Tuning a minibinder against a DUF4286 family protein

The target is a DUF4286 family protein from an Actinomycetes bacterium: MAATAMLIVQVDIDPEREDEFNRWYDDEHVPEKQATKGFYSARRFKHFTVPHRYLAIYEVENGDLVTNPEYMTQAQSEWSTSIMQAWRDWDRNVWVELSAS

The starting design is a 94-residue minibinder: QKKKFTKKDRKEILEILVDYLQGRYSFEEFYEKLKKYADKNPEFLEFLEELKRNYKKMGGKEFSAYSTKGNPETLNFYLAVQALFKFIASESDR

Predicted starting complex, target first:
Amino acid sequence: MAATAMLIVQVDIDPEREDEFNRWYDDEHVPEKQATKGFYSARRFKHFTVPHRYLAIYEVENGDLVTNPEYMTQAQSEWSTSIMQAWRDWDRNVWVELSAS
Amino acid sequence: QKKKFTKKDRKEILEILVDYLQGRYSFEEFYEKLKKYADKNPEFLEFLEELKRNYKKMGGKEFSAYSTKGNPETLNFYLAVQALFKFIASESDR
């Protein structure tokens, strides 16, 4: 199955928890997404000049995956619950590939 | 002795949740549809009341699972929607 969409998440993290945020993202969150049905890749980026700003890009089978009950009911660790309280800003967008139609 | 949702109820509730995430309802329509299932289930009602509190903290804005520009209040609202999904799914595990 080919990916036809991207899920793109930008987070500005509380500077006091930035090191923990990156460990959590790399050690737990990315592996969970890579194991999710219909997620084909996961890549993380740090903003080139704006401190504490991070981007995650996921290639996904289709955009409707993010409203799927299977996706919405994924287990969430206590670590995830705690670190998400330190998110200062959060942007989430689903994009569809123009050549996929 | 709390009432469990039937399989039909869970399916209907899940469909309402998905339709809301897809932008098919205003929050008020969505909340009123779910409230019909809460009359007999105080635990579910507690989730709905928490959801409404988070909606108000978010300023009553429209929410979209496909395009969210957020602050902590918007994230908290999204997590409250997820908690409803998880509550309904846990009912089936009994």

The site includes a target strand, Arg88 to Val94, which pairs with the binder's backbone around residues 66 to 70. Beside it, target helices and loops from Gly63 to Trp87 meet the binder's first and fourth helices. All structures and binding changes here are computed, not measured. Each design makes one edit to the baseline, meaning the best binder so far.

1. First up is Gln22 to Leu. Predicted call: sharply reduces binding. Gln22, in the first helix, both touches and hydrogen bonds to target Thr67. Leucine keeps the touch but cannot make the bond, and binder Lys86 also loses its bond to target Gln76. The missing polar contacts are a plausible cause.

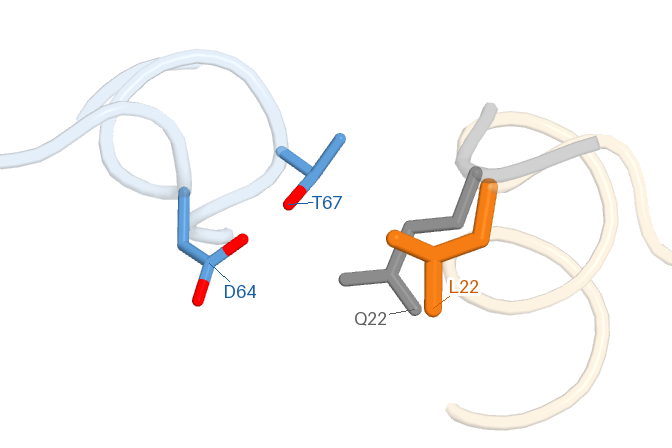
Gln22 to Leu near target Asp64 and Thr67, with the old side chain gray, the new one orange and target residues blue. Here and below, any dashes link polar atoms that lie close in one sampled model; the discussion ignores those that don't recur across predictions.

2. The way I see it, Ala65 to Arg is a predicted loss for binding. This loop residue keeps its backbone hydrogen bond to target Arg92 and now reaches target Thr67, but it puts one positive charge beside another. Binder Leu75 also slips off target Trp87 and Trp90. Repulsion, bulk or both could be responsible.

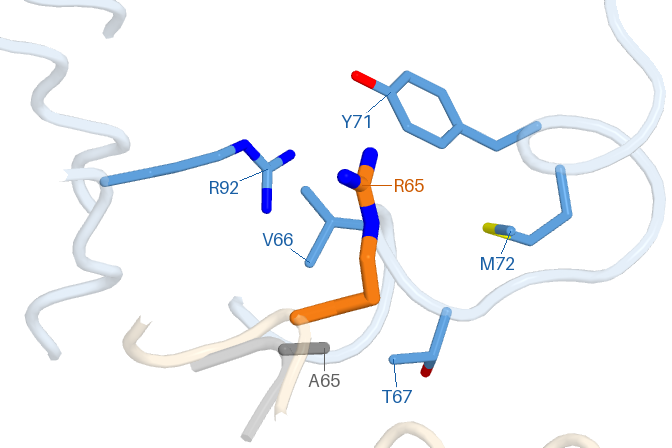
Ala65 to Arg, with target Val66, Thr67 and Arg92.

3. Modelling Lys86 to Ile suggests better binding to the target. Lys86, in the fourth helix, lies against target Thr73 and hydrogen bonds to Gln76 and the Gln74 backbone. Isoleucine gives up those bonds but covers both Thr73 and Ala75, while binder Asn76, Leu79 and Gln82 pick up contacts. I infer that this patch suits a compact hydrophobe better than a flexible charge. Ile86 joins the baseline.

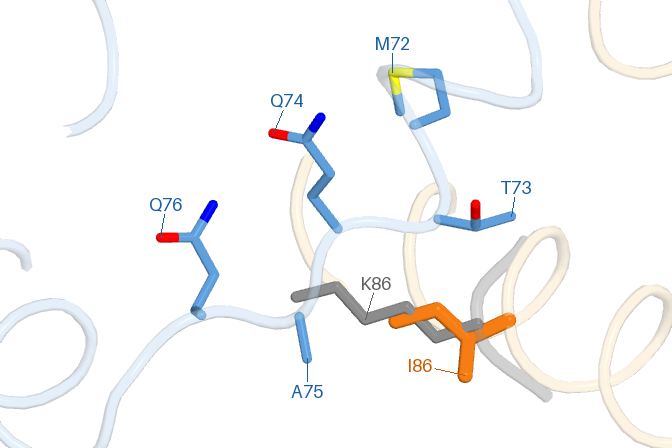
Lys86 to Ile beside target Thr73, Gln74, Ala75 and Gln76.

4. Here's my read on Gln22 to Thr: probably a loss in computed affinity. Threonine still touches target Thr67, but the hydrogen bond disappears, as with leucine. Polarity alone seems insufficient, and glutamine's reach probably matters too.

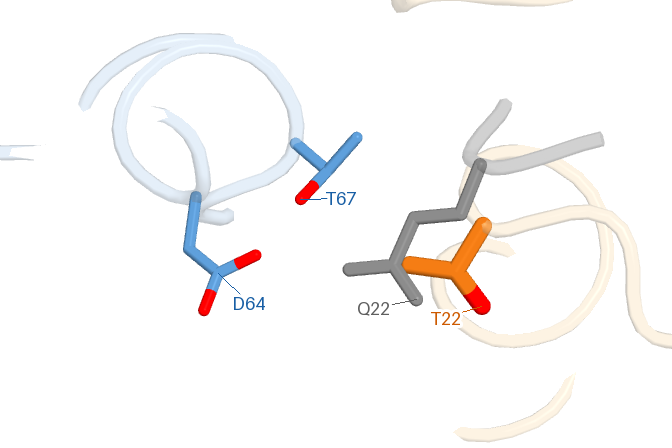
Gln22 to Thr, with target Asp64 and Thr67.

5. With Asn71 to Thr, predicted binding is preserved. This loop residue hydrogen bonds to target Trp90 through its backbone, which threonine does equally well. The baseline keeps Asn71, since ties aren't carried forward.

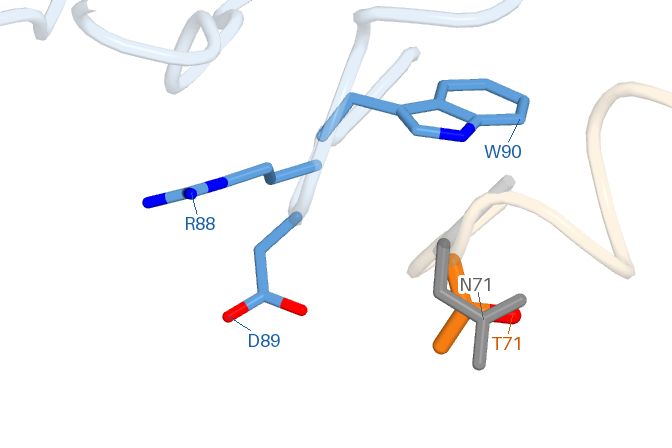
Asn71 to Thr near target Arg88, Asp89 and Trp90.

6. The Ala65 to Glu variant is expected to bind far less strongly. Alanine only grazes the target in this baseline. Glutamate forms a salt bridge with target Arg92, hydrogen bonds to Tyr71 and touches Val66, which all sounds attractive. However, binder Val18 loses target Pro69, and binder Leu21 trades Thr67 and Met72 for Val66. With both charges faring poorly, I suspect a long side chain here disturbs how the binder sits.

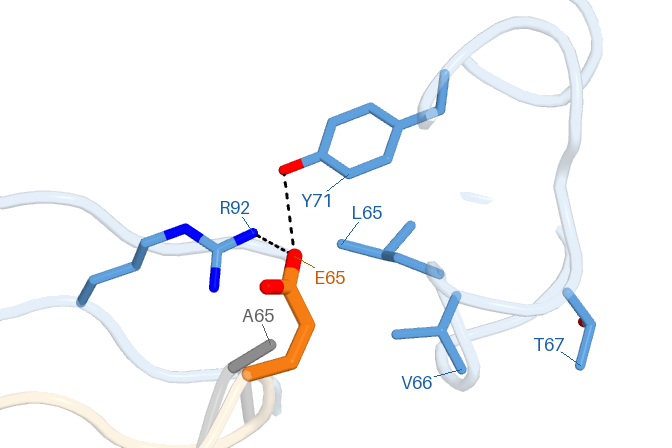
Ala65 to Glu among target Val66, Tyr71 and Arg92.

7. Next is Leu79 to Glu. Predicted call: reduces binding. Leucine, in the fourth helix, rests on target Gln76, whereas glutamate hardly reaches Gln76 or Met84. Binder Ile86 also loses target Ala75, and binder Tyr66 its bond to target Thr67. The edit appears to swap useful packing for an unpartnered charge.

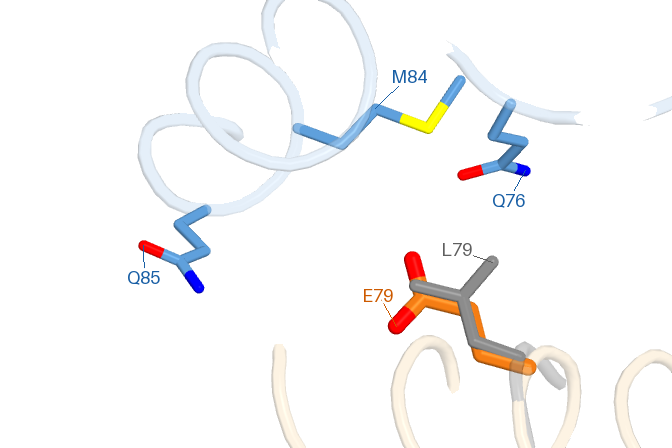
Leu79 to Glu, with target Gln76, Met84 and Gln85.

8. As I see it, Gly70 to His is a loss for modelled binding. Gly70 pairs backbone to backbone with target Trp90. Histidine keeps that pairing, touches Trp90 and hydrogen bonds to target Asp89, but binder Asn71 and Thr74 both lose hold of Trp90. The new side chain may crowd its neighbours away.

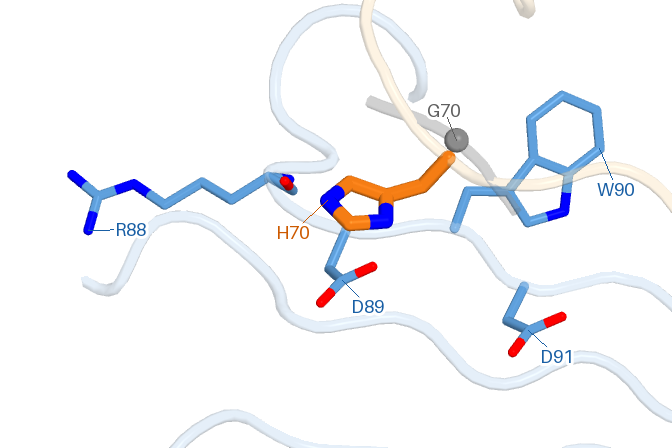
Gly70 to His against target Asp89 and Trp90.

9. The prediction for Val18 to Leu suggests poorer binding to the target. Valine, in the first helix, sits against target Pro69, while leucine meets Thr67 instead. Both are hydrophobic, so shape is the likely issue, with the shorter side chain better matched to the proline ring.

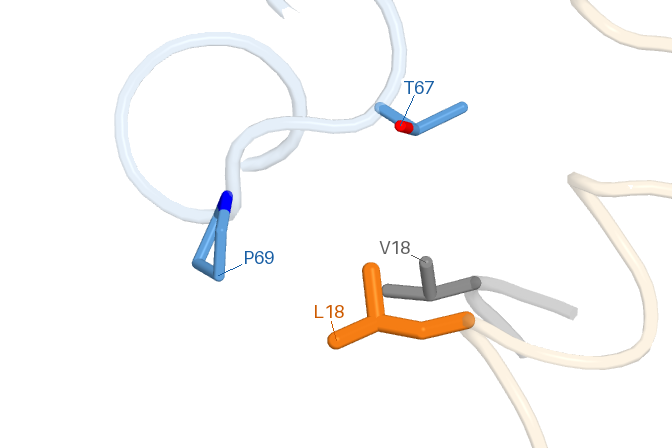
Val18 to Leu near target Thr67 and Pro69.

10. My read on Gln82 to Phe: probably a large drop in predicted affinity. From the fourth helix, glutamine hydrogen bonds to target Gln76 and the backbones of Met72 and Gln74. Phenylalanine still touches Met72 but makes none of those bonds, and binder Tyr78, Leu79 and Ile86 each lose packing. This exposed stretch of backbone seems to need a polar partner.

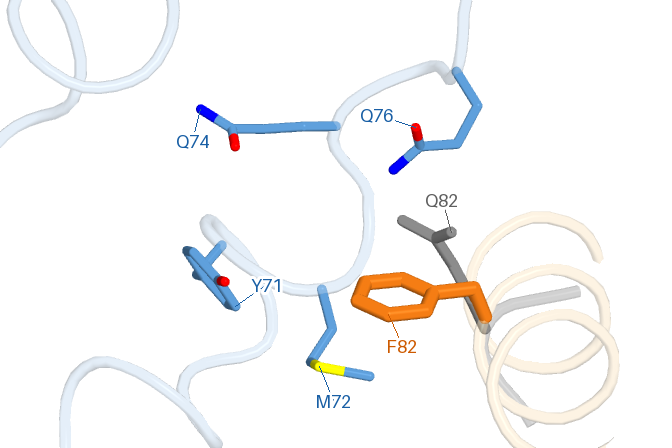
Gln82 to Phe beside target Met72, Gln74 and Gln76.

11. For Tyr78 to Glu, computed binding is greatly diminished. The tyrosine, also in the fourth helix, lies against target Met72. Glutamate abandons that for a salt bridge with target Arg92, and binder Val18 and Leu21 lose their usual partners, much as in design 6. The ring probably helps seat the binder in a way an ion pair cannot.

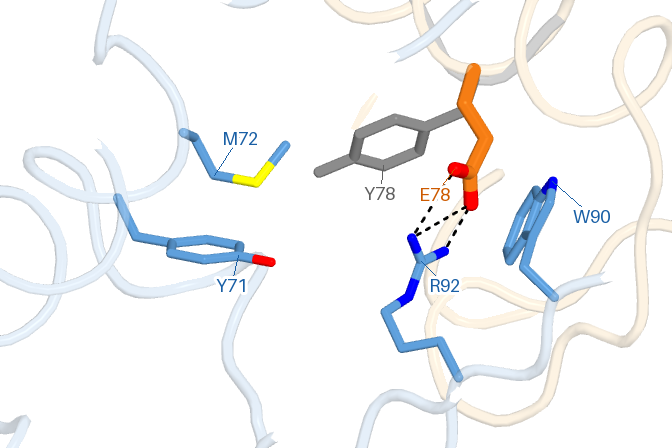
Tyr78 to Glu, with target Met72, Trp90 and Arg92.

12. The Thr74 to Trp variant is predicted to bind about as strongly as the baseline. Either residue reaches from the fourth helix to target Trp90. Binder Asn71 and Asn76 lose hydrogen bonds, which may offset any benefit from the larger ring. Thr74 stays.

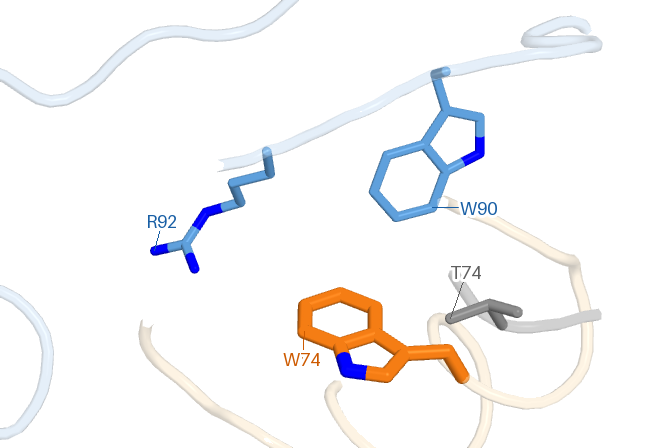
Thr74 to Trp near target Trp90 and Arg92.

13. Now for Leu21 to Val. Predicted call: does little to binding. Leucine, in the first helix, touches target Thr67 and Met72, and valine keeps only Thr67. That Met72 contact looks dispensable, perhaps because the fourth helix also covers the methionine.

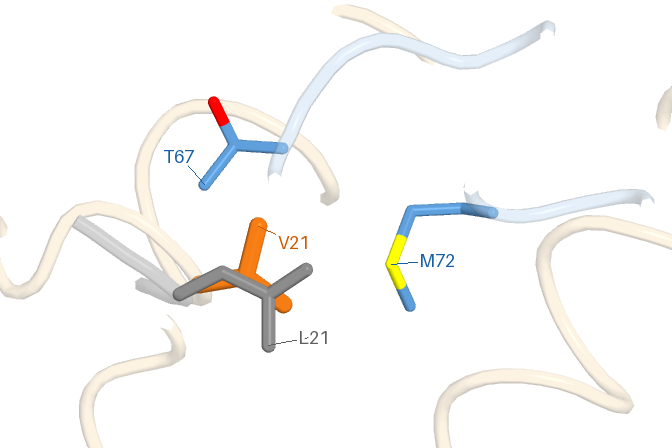
Leu21 to Val, with target Thr67 and Met72.

14. To my eye, Leu21 to Ala is a non-event for predicted binding. Alanine also keeps only target Thr67, and binder Leu14 comes into contact with target Pro69. Binder Gln22 loses its hydrogen bond to Thr67 at no net cost, so that bond may not fully explain designs 1 and 4. The baseline keeps Leu21.

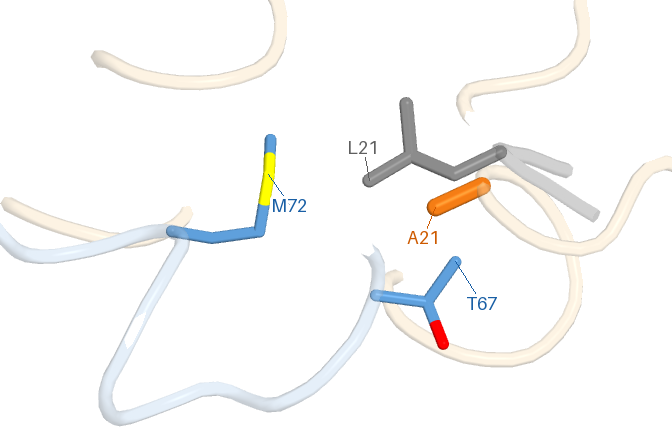
Leu21 to Ala, with target Thr67 and Met72.

15. Modelling Tyr66 to Asn suggests much poorer binding to the target. This loop tyrosine hydrogen bonds to target Asp64 and Thr67 while packing against Val66, Thr67 and Val94. Asparagine retains only the packing and backbone pairing with Val94. It is presumably too small to bridge the target's strand and helix.

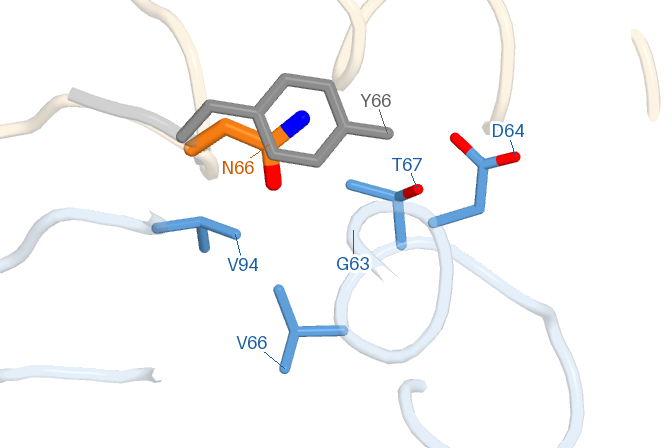
Tyr66 to Asn among target Asp64, Val66, Thr67 and Val94.

16. Here's my read on Thr68 to Val: probably no real difference in modelled affinity. These similarly shaped strand residues both touch target Trp90 and pair with the Arg92 backbone, so the hydroxyl seems unnecessary. Binder Tyr66 loses its bond to target Thr67, and binder Thr74 leaves Trp90, without evident penalty. Thr68 stays.

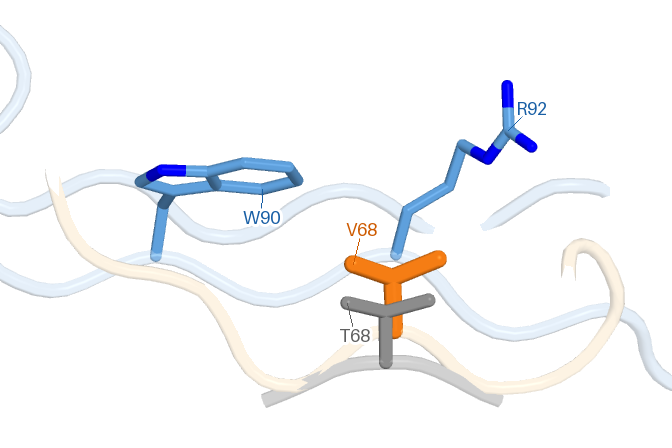
Thr68 to Val beside target Trp90 and Arg92.

17. With Leu75 to Met, predicted binding is enhanced. Both side chains extend from the fourth helix to target Met84, Trp87 and Trp90, so the contacts don't explain the difference. Flexible, unbranched methionine may simply fit between the rings better. Met75 joins the baseline.

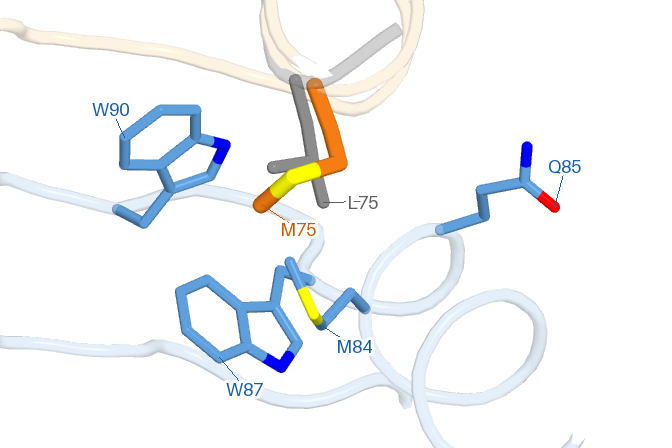
Leu75 to Met among target Met84, Trp87 and Trp90.

18. The Gly70 to Val variant is expected to bind much less strongly. Valine keeps the backbone pairing with target Trp90 and adds packing there. However, binder Thr68 and Asn71 lose their Trp90 contacts, and binder Pro72 leaves target Arg88. As with histidine, there seems to be too little room for a side chain.

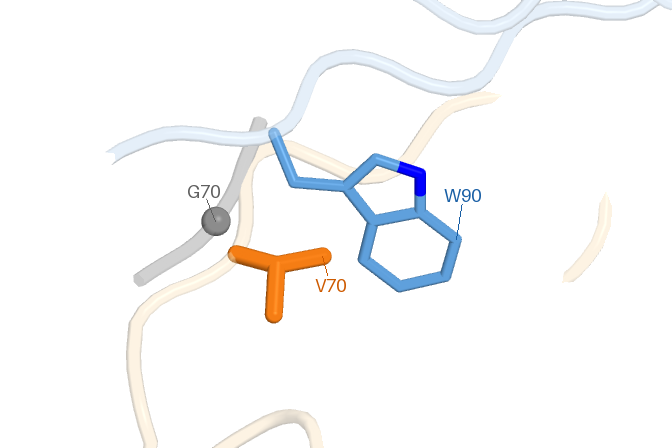
Gly70 to Val against target Trp90.

The best overall is design 17, which carries Lys86 to Ile and Leu75 to Met. It is predicted to bind far better than the start, with a confidently modelled interface: QKKKFTKKDRKEILEILVDYLQGRYSFEEFYEKLKKYADKNPEFLEFLEELKRNYKKMGGKEFSAYSTKGNPETMNFYLAVQALFIFIASESDR

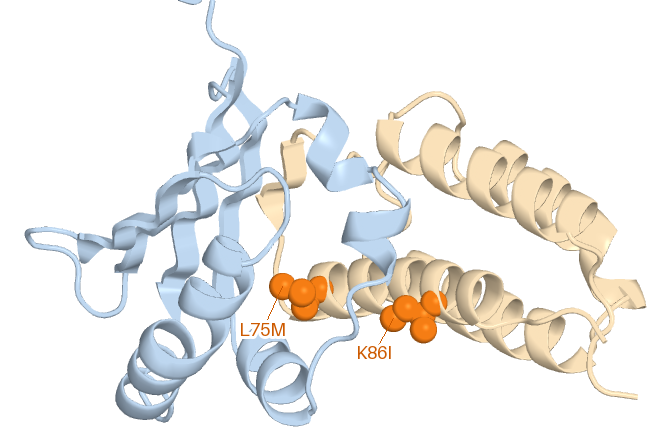
The final complex, with the target pale blue, the binder pale orange and the changed side chains as orange spheres.

So what does this target want? The predictions favor a binder that pairs with its strand from Trp90 to Val94, with glycine at binder position 70, a small residue at 65, and Tyr66 reaching across to target Asp64 and Thr67. They favor well-fitted packing around that: binder Met75 among the target's tryptophans, Ile86 on Thr73 and Ala75, Tyr78 on Met72, Leu79 near Gln76 and Gln85, and Val18 on Pro69. Binder positions 22 and 82 do best with glutamine, which is long enough and polar enough to hydrogen bond to the target.

Binder positions 21, 68, 71 and 74 tolerate the substitutions tried. The predictions argue against bulk at 65 or 70, glutamate at 78 or 79, and chasing a salt bridge to target Arg92 at the expense of the surrounding packing.